The target is a globin domain-containing protein from Chironomini, a tribe of midges; the sequence may be only one domain of it. Globins are mostly helical proteins that typically hold a heme. The binder is a nanobody, a single-domain antibody that makes contact mainly through three loops, CDR1, CDR2 and CDR3. Both chains are numbered sequentially from the first residue shown.

Target sequence: MVKTPPFKELTEEQAKLVQTDWDYIKTQANEILYNFFEKFPGNQKQFKAFIGKDLDDIKDTPEFADHAEKIATLFGQVIENLAKDSTKIKELINDMGLRHKDRGISKFAFLEFREAFMDFLRFNVGGSLDGMQAWTDALDSIYHVIFNNLDGTPVH
Starting nanobody sequence: EVQLVESGGGLVQPGGSLRLSCAASGFTSDLYFIAWFRQAPGKEREGVSGIPSRSGYTYYADSVKGRFTISSDNAKNTVYLQMNSLRPEDTAVYYCARVDRLTISPDRERYYDYWGKGTLVTVSS

Modelled complex:
Amino acid sequence: MVKTPPFKELTEEQAKLVQTDWDYIKTQANEILYNFFEKFPGNQKQFKAFIGKDLDDIKDTPEFADHAEKIATLFGQVIENLAKDSTKIKELINDMGLRHKDRGISKFAFLEFREAFMDFLRFNVGGSLDGMQAWTDALDSIYHVIFNNLDGTPVH
Amino acid sequence: EVQLVESGGGLVQPGGSLRLSCAASGFTSDLYFIAWFRQAPGKEREGVSGIPSRSGYTYYADSVKGRFTISSDNAKNTVYLQMNSLRPEDTAVYYCARVDRLTISPDRERYYDYWGKGTLVTVSS
Repeated sequence: MVKTPPFKELTEEQAKLVQTDWDYIKTQANEILYNFFEKFPGNQKQFKAFIGKDLDDIKDTPEFADHAEKIATLFGQVIENLAKDSTKIKELINDMGLRHKDRGISKFAFLEFREAFMDFLRFNVGGSLDGMQAWTDALDSIYHVIFNNLDGTPVH
Repeated sequence: EVQLVESGGGLVQPGGSLRLSCAASGFTSDLYFIAWFRQAPGKEREGVSGIPSRSGYTYYADSVKGRFTISSDNAKNTVYLQMNSLRPEDTAVYYCARVDRLTISPDRERYYDYWGKGTLVTVSS
């Protein structure tokens, strides 16, 4: 059983650290998705449009950009509401989580995405210990909601 | 127009040092990645070192770790490669490459959109 810490609101200071880093990388959704598939190739096979294709050949396709943009849009909406509107965050993630549950996407796939995303942050942003802790706290809360949706128990 | 211009190559004895420069002009993005590649005669071009536009993180190929140092001077739009303890196997044409994107795979030459013409480094007695 995969467990996550309970949902916990960030402080305003933590939210600012996350938002500052996000503002720097938010236009790099394609590169975030590319690194995810490169690090964890098994996840590319979950997408009909990408199955059996070379990652370097699909990177510049409209289908790839569309998927990457959906990820960035959701992340941006969630990050904008950190330390402001936890109800909105939960609503956004509940909707996304139920769609992924219906498609049979596993908790393991989400954990692999989280690992790839954190690697991207560490490599390209670096950040202070406080900044990386703020991201960990934010992702813990986000993933708590995601995993509850995959278990069929959406968070309030 | 965008341009990358390498300089600082030359002939040096084993154990010597050189400092390469990559001057960038005409670029408008402040989010980018710059890397050094090298190509020895008869070999494929390989990644050497790289640096993103933000943060102090730097990439080095295993073969140059501890000997080469990449740095940047943003005021001059110039990236440097300090090469110390040079060996004959470091002999190559060194290229500066840039892309207006971020990555954690900086050694992949297909990733980069802009390339300089290269500067020759020869390490020989």

The site is a mostly helical surface of two characters. One part is acidic and polar, with the target's Glu31, Tyr34, Glu38 and Asp56. The other is greasier, with the target's Phe120 and Phe123 beside Asn124, and the target's Tyr24 and Gln28 lie along its edge. Structures and binding outcomes alike are computer estimates drawn from predicted interfaces; nobody has measured them. The starting nanobody is the first running best.

Relative to the running best, would a variant with serine in place of Leu102 and tryptophan in place of Pro106, both in CDR3, be expected to raise or lower binding to the target?

Prediction: lower it, by a large margin; the running best stays. Leu102 packs against the target's Tyr24, Gln28, Phe120 and Asn124, and Pro106 against its Phe123. The model finds no reliable placement for the variant. Serine is small and polar, so lost greasy contact is a likely factor, though the two mutations are not separated.

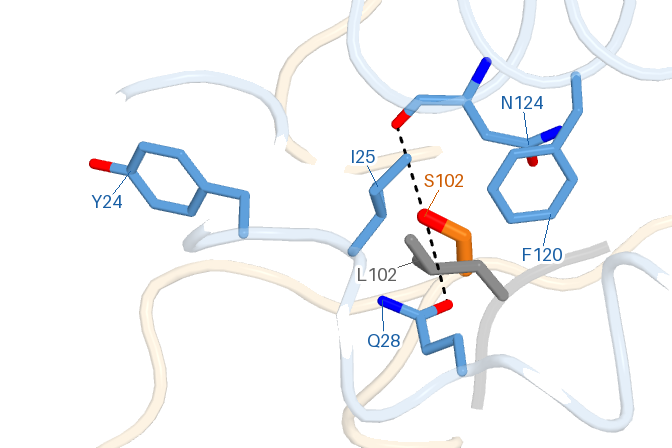
Close-up of serine in place of Leu102 (old side chain gray, new one orange), with the target's Tyr24, Gln28, Phe120 and Asn124 among the residues in blue. These views use one predicted model apiece and draw its polar contacts as dashes; the discussion ignores those that don't recur across predictions.

Can glycine in place of Ser53 (CDR2), glycine in place of Ser105 (CDR3) and leucine in place of Tyr111 (CDR3) be regarded as beneficial for engagement of the target?

Prediction: no, the trio is detrimental, and the running best is kept. Ser53 hydrogen-bonds to the target's Tyr24, Ser105 to its Glu38, and Tyr111 to its Glu31, which it also packs against. None of the replacement side chains can hydrogen-bond, which probably matters, but the variant's own contacts are not reliably modelled.

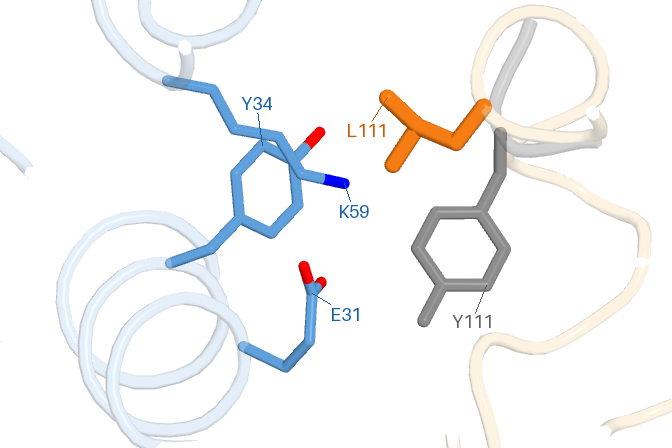
Close-up of leucine in place of Tyr111, laid onto the earlier design's pose, with the target's Glu31, Tyr34 and Lys59.

Is binding to the target enhanced by the variant with tyrosine in place of Arg54 (CDR2) and tyrosine in place of Ser105 (CDR3)?

Prediction: no, greatly diminished, so the running best does not change. Arg54 pairs its charge with the target's Asp21 and also packs on Tyr24, while its backbone hydrogen-bonds to Tyr24. Ser105 hydrogen-bonds to the target's Glu38. Tyrosine carries no positive charge to offer Asp21, a plausible part of the loss; the share due to position 105 is unknown.

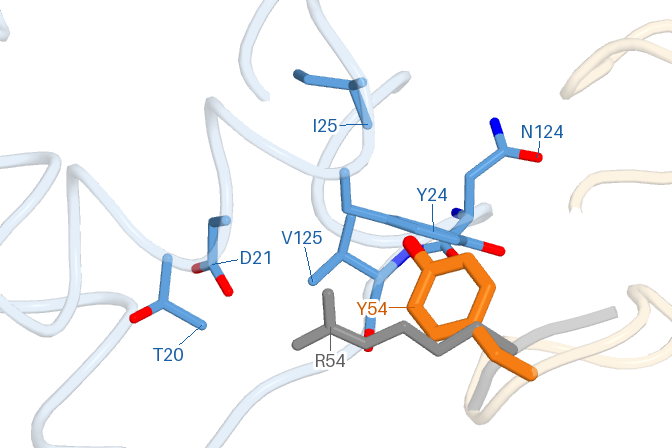
Close-up of tyrosine in place of Arg54, laid onto the earlier design's pose, with the target's Asp21 and Tyr24 among the residues drawn.

Is the variant with phenylalanine in place of Tyr57 and isoleucine in place of Tyr59, both in CDR2, a weaker or stronger partner for the target?

Prediction: weaker, it appears, and it is set aside. Both tyrosines pack on the target's Phe123. Phenylalanine keeps the aromatic ring but loses the hydroxyl; isoleucine loses the ring altogether. Less aromatic contact with Phe123 may contribute, but the model settles on no dependable pose that would show it.

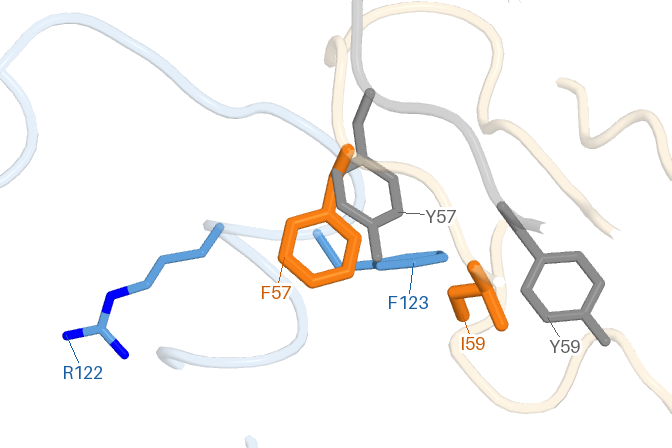
Close-up of phenylalanine in place of Tyr57 and isoleucine in place of Tyr59, with the target's Arg122 and Phe123.

Before I put alanine in place of Leu31 and tyrosine in place of Phe33 (both CDR1), with tyrosine in place of Arg110 (CDR3), on the order sheet, tell me: does the variant hurt binding to the target?

Prediction: yes, binding suffers badly, and the running best stands. Leu31 packs on the target's Tyr24 and Gln28, Phe33 on its Phe123, and Arg110 forms a salt bridge with its Asp56. The variant trims the first side chain, adds a hydroxyl to the second and removes the charge of the third. Loss of that charge is a reasonable suspect, but not an isolated one.

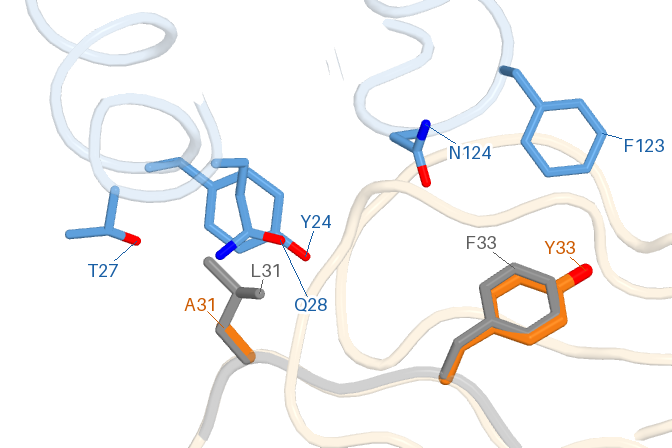
Close-up of alanine in place of Leu31 and tyrosine in place of Phe33, laid onto the earlier design's pose, with the target's Tyr24, Gln28 and Phe123 among the residues drawn.

Say whether valine in place of Leu102 together with tyrosine in place of Arg108, both in CDR3, raises binding.

Prediction: it doesn't; it lowers it greatly, and the running best holds. Leu102 is the residue packed among the target's Tyr24, Gln28, Phe120 and Asn124. Arg108 hydrogen-bonds to the target's Tyr34 and pairs with both Glu38 and Asp56. Valine is greasy but shorter, and tyrosine cannot replace a positive charge facing two acids. Either change could be costly.

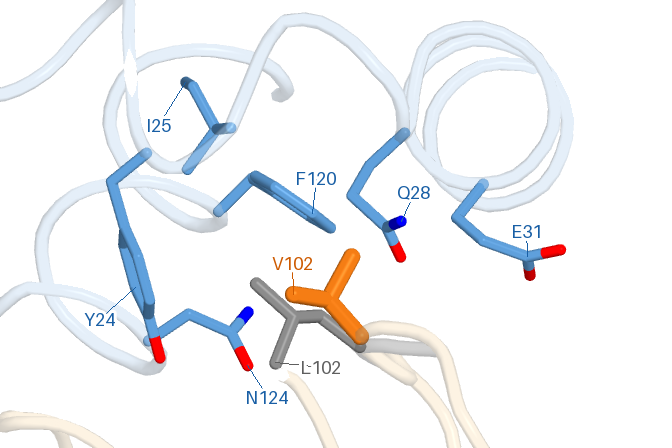
Close-up of valine in place of Leu102, laid onto the earlier design's pose, with the target's Tyr24, Gln28, Phe120 and Asn124 among the residues drawn.

Relative to the running best, would asparagine in place of Ile104 and phenylalanine in place of Arg108, both in CDR3, be expected to raise or lower binding?

Prediction: lower it, so the running best is unchanged. Ile104 packs on the target's Asn35, Asp119, Phe120 and Phe123, and Arg108 answers its Glu38 and Asp56. Phenylalanine again leaves those acids without their positive partner, a likely cost. What asparagine does at 104 cannot be told apart from that.

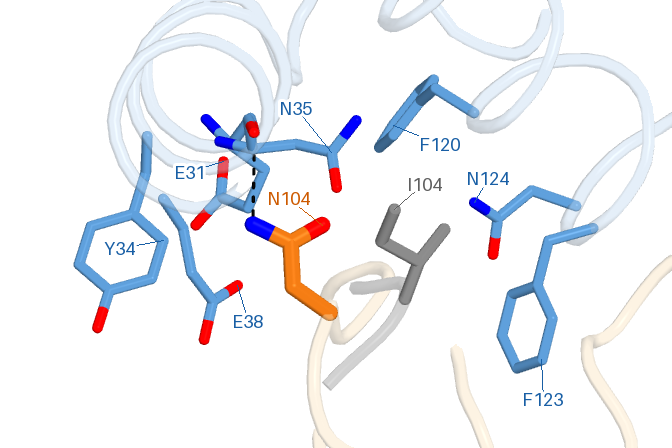
Close-up of asparagine in place of Ile104, with the target's Asn35, Phe120 and Phe123 among the residues drawn.

Can methionine in place of Tyr57 (CDR2), glutamine in place of Leu102 (CDR3) and methionine in place of Thr103 (CDR3) be regarded as beneficial for engagement of the target?

Prediction: no, strongly detrimental; the variant is dropped. Tyr57 lies on the target's Phe123, Leu102 fills its greasy contact, and Thr103 hydrogen-bonds through its backbone to the target's Asn124. Glutamine puts a polar group where leucine was packed against Phe120, which probably counts against it, though three mutations share the result.

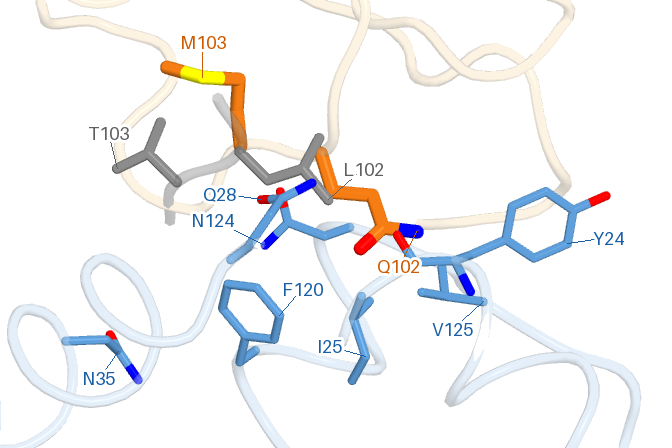
Close-up of glutamine in place of Leu102 and methionine in place of Thr103, with the target's Gln28, Phe120 and Asn124 among the residues drawn.

Is binding to the target enhanced by the variant with asparagine in place of Pro52 (CDR2), threonine in place of Ile104 and phenylalanine in place of Ser105 (both CDR3)?

Prediction: yes, enhanced, and this variant becomes the running best. Thr104 keeps all of Ile104's packing and adds hydrogen bonds to the target's Asn35 from both side chain and backbone. Phe105 gives up serine's hydrogen bond to Glu38 but packs on Asn35, Glu38 and Lys39. Position 52 only grazes Phe123 and Asn124 before and after. Elsewhere, Ser55 and Arg110 gain hydrogen bonds, while Ser53 loses its bond to Tyr24 and Arg54 its salt bridge with Asp21. The added contacts at 104 and 105 plausibly help, but the trio is judged as a whole.

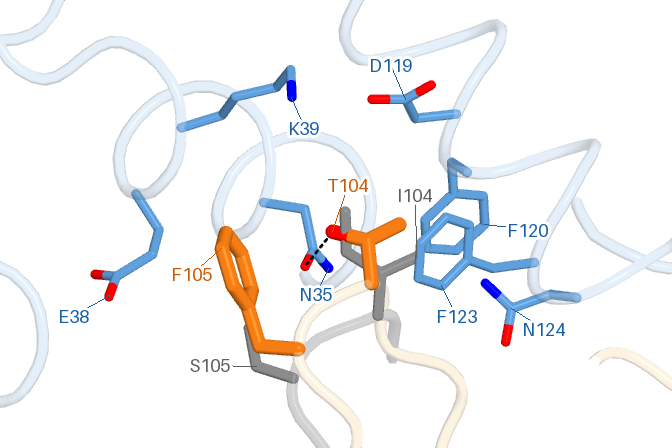
Close-up of threonine in place of Ile104 and phenylalanine in place of Ser105, with the target's Asn35, Glu38, Lys39 and Phe123 among the residues drawn.

Is the variant with aspartate in place of Ser55 and threonine in place of Tyr57, both in CDR2, a weaker or stronger partner for the target?

Prediction: much weaker, it appears; the running best remains. The side chain of Ser55 hydrogen-bonds to the backbone of the target's Phe123, and the residue packs on Asn124 and Val125. Tyr57 packs on Phe123. Threonine has no ring to lay there, a likely loss, while aspartate's effect is not resolved.

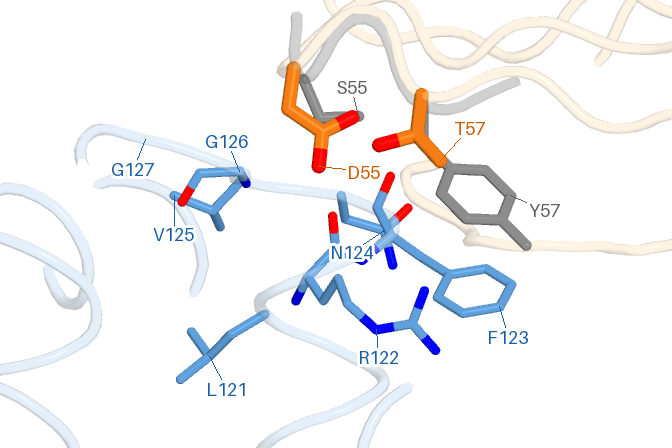
Close-up of aspartate in place of Ser55 and threonine in place of Tyr57, laid onto the earlier design's pose, with the target's Phe123, Asn124 and Val125 among the residues drawn.

Before I put proline in place of Thr103, glutamate in place of Arg108 and lysine in place of Arg110, all in CDR3, on the order sheet, tell me: does the variant hurt binding to the target?

Prediction: yes, severely, and nothing is carried forward. Thr103 hydrogen-bonds through its backbone to the target's Asn124. Arg108 pairs with Glu38, and Arg110 with Glu38 and Asp56. Glutamate at 108 would set like charge against Glu38, the likeliest harm here. Lysine at least keeps a positive charge, so its part in the loss is uncertain.

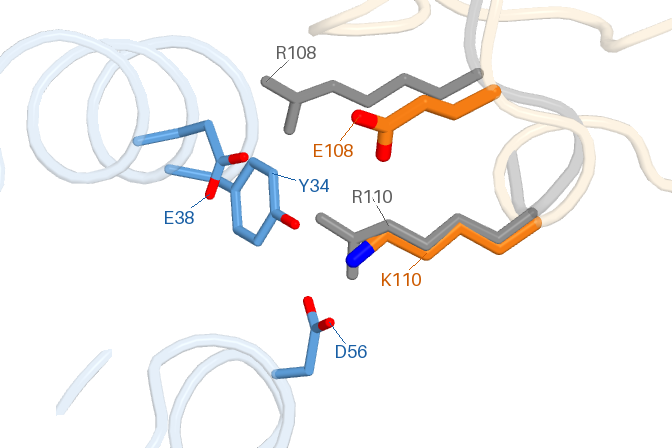
Close-up of lysine in place of Arg110 and glutamate in place of Arg108, laid onto the earlier design's pose, with the target's Tyr34, Glu38 and Asp56.

Say whether tyrosine in place of Leu102 with glutamine in place of Arg110, both in CDR3, raises binding.

Prediction: it doesn't; it lowers it greatly, and the running best stays put. Leu102 now packs on the target's Gln28, Phe120 and Asn124, and Arg110 pairs with Glu38 and Asp56. Tyrosine is bulkier than leucine, and glutamine is neutral. The missing charge, the poorer fit or both may be to blame.

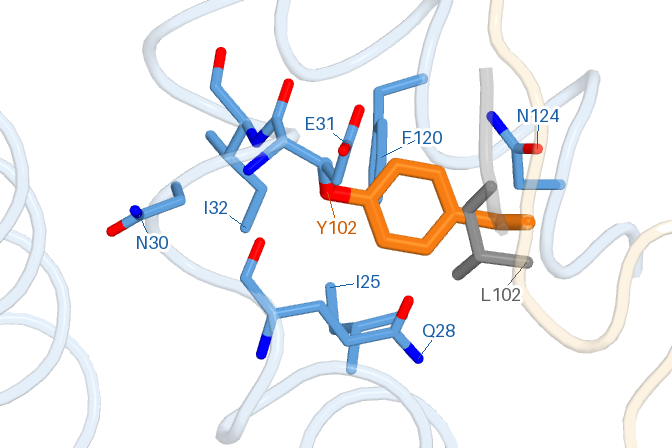
Close-up of tyrosine in place of Leu102, with the target's Gln28, Phe120 and Asn124 among the residues drawn.

Relative to the running best, would asparagine in place of Asp100 and lysine in place of Arg110, both in CDR3, be expected to raise or lower binding to the target?

Prediction: raise it, by a large margin; this variant is the new running best. Lys110 keeps the salt bridges to the target's Glu38 and Asp56 but loses arginine's hydrogen bond to Tyr34. Tyr111 gains a hydrogen bond to Glu38, and Phe105 no longer packs on Asn35. Position 100 has no steady contact in either design. Removing its negative charge near an acidic site might help, but the contacts do not account for so large a gain.

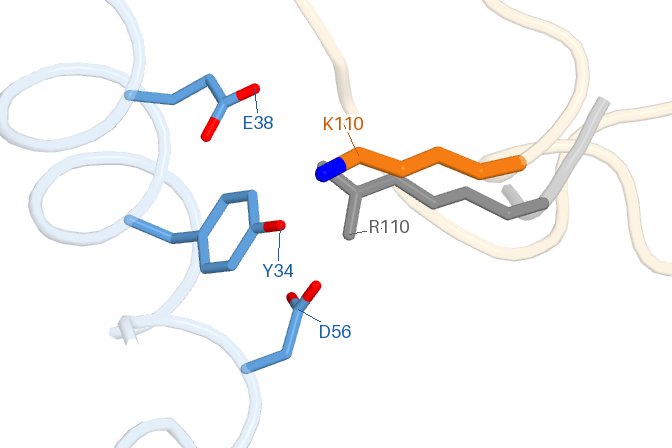
Close-up of lysine in place of Arg110, with the target's Tyr34, Glu38 and Asp56.

Can serine in place of Pro106 and methionine in place of Tyr111, both in CDR3, be regarded as beneficial for engagement of the target?

Prediction: no, strongly detrimental, so the running best is retained. Pro106 packs on the target's Phe123; Tyr111 packs on Tyr34 and hydrogen-bonds to Glu38. Methionine has neither a ring nor a hydroxyl, so losing that bond is a probable cost, with serine's share unknown.

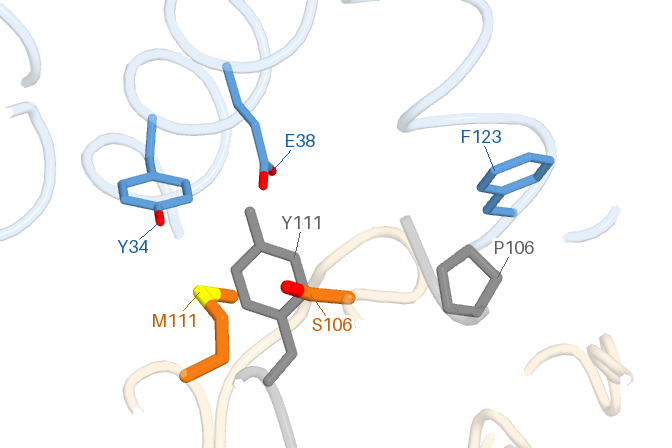
Close-up of methionine in place of Tyr111 and serine in place of Pro106, with the target's Tyr34, Glu38 and Phe123.

Is binding to the target enhanced by the variant with proline in place of Asn52 (CDR2) and arginine in place of Phe105 (CDR3)?

Prediction: no, diminished, and the running best keeps its place. Asn52's side chain hydrogen-bonds to the backbone of the target's Phe123; Pro52 only packs on Asn124. Arg105 gains a salt bridge with Glu38 but loses the packing on Lys39, whose like charge may be unwelcome. Ser55 also loses its contacts with Phe123, Asn124 and Val125, while Ser53 and Arg54 regain hydrogen bonds to Tyr24. One new salt bridge does not offset the rest.

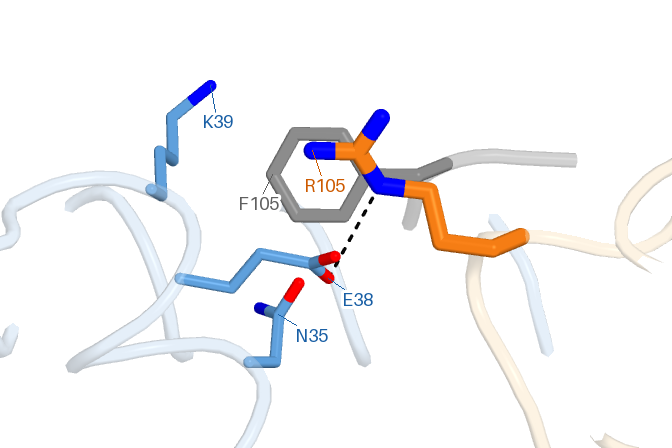
Close-up of arginine in place of Phe105, with the target's Asn35, Glu38 and Lys39.

Is the variant with phenylalanine in place of Ser29 and arginine in place of Leu31, both in CDR1, a weaker or stronger partner for the target?

Prediction: stronger, it appears, and it becomes the running best. The contacts do not explain why. Position 29 has no steady contact before or after, and Arg31 only skims the target's Tyr24, Thr27 and Gln28, where Leu31 packed on Tyr24.

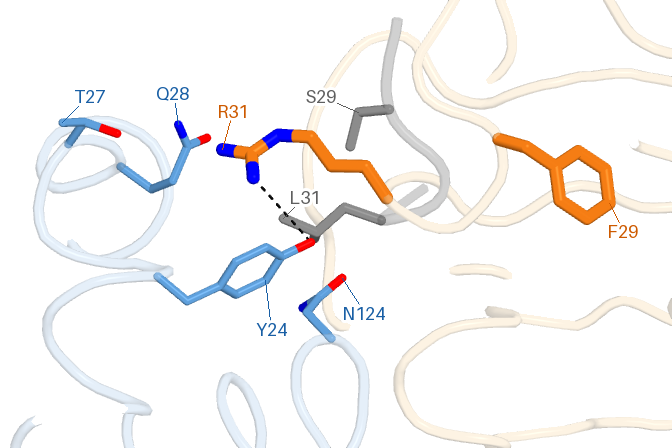
Close-up of arginine in place of Leu31 and phenylalanine in place of Ser29, with the target's Tyr24, Thr27, Gln28 and Asn124.

That variant is the overall best, predicted to bind far better than the starting nanobody.

Final nanobody sequence: EVQLVESGGGLVQPGGSLRLSCAASGFTFDRYFIAWFRQAPGKEREGVSGINSRSGYTYYADSVKGRFTISSDNAKNTVYLQMNSLRPEDTAVYYCARVNRLTTFPDREKYYDYWGKGTLVTVSS

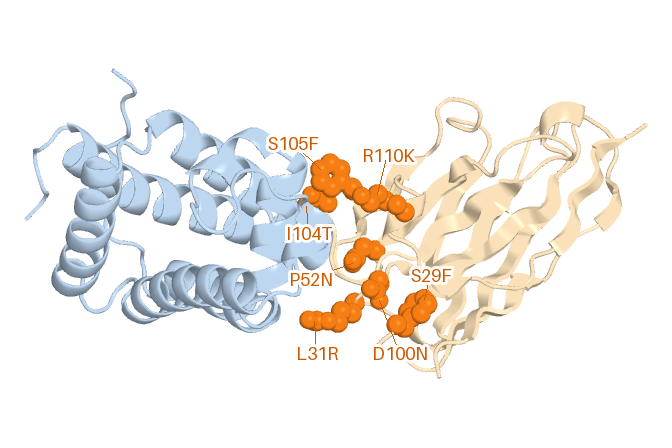
The whole final complex, target pale blue and binder pale orange, with the side chains that differ from the start as orange spheres.

What does this target want from a binder? The predictions favor positive charge at binder positions 108 and 110, facing the target's Glu38 and Asp56. Every neutral or acidic replacement there sits in a losing variant, while lysine at 110 appears in one loss and one large gain. They favor leucine at 102, against Phe120 and Asn124: serine, valine, glutamine and tyrosine all lose, though always with company. Around the target's Phe123, they favor keeping Tyr57, Tyr59, Phe33 and Pro106, and Tyr111 is best kept near Tyr34 and Glu38.

Threonine at 104 suits a spot that offers both packing and hydrogen bonds to Asn35. Phenylalanine at 105 is the favored choice over serine and arginine, and asparagine at 52 goes with it, but these were never tested singly. The things to avoid are acidic side chains facing Glu38, lost charge at 108 or 110, and substitutions at 102. The gains involving positions 29, 31 and 100 are best treated as unexplained.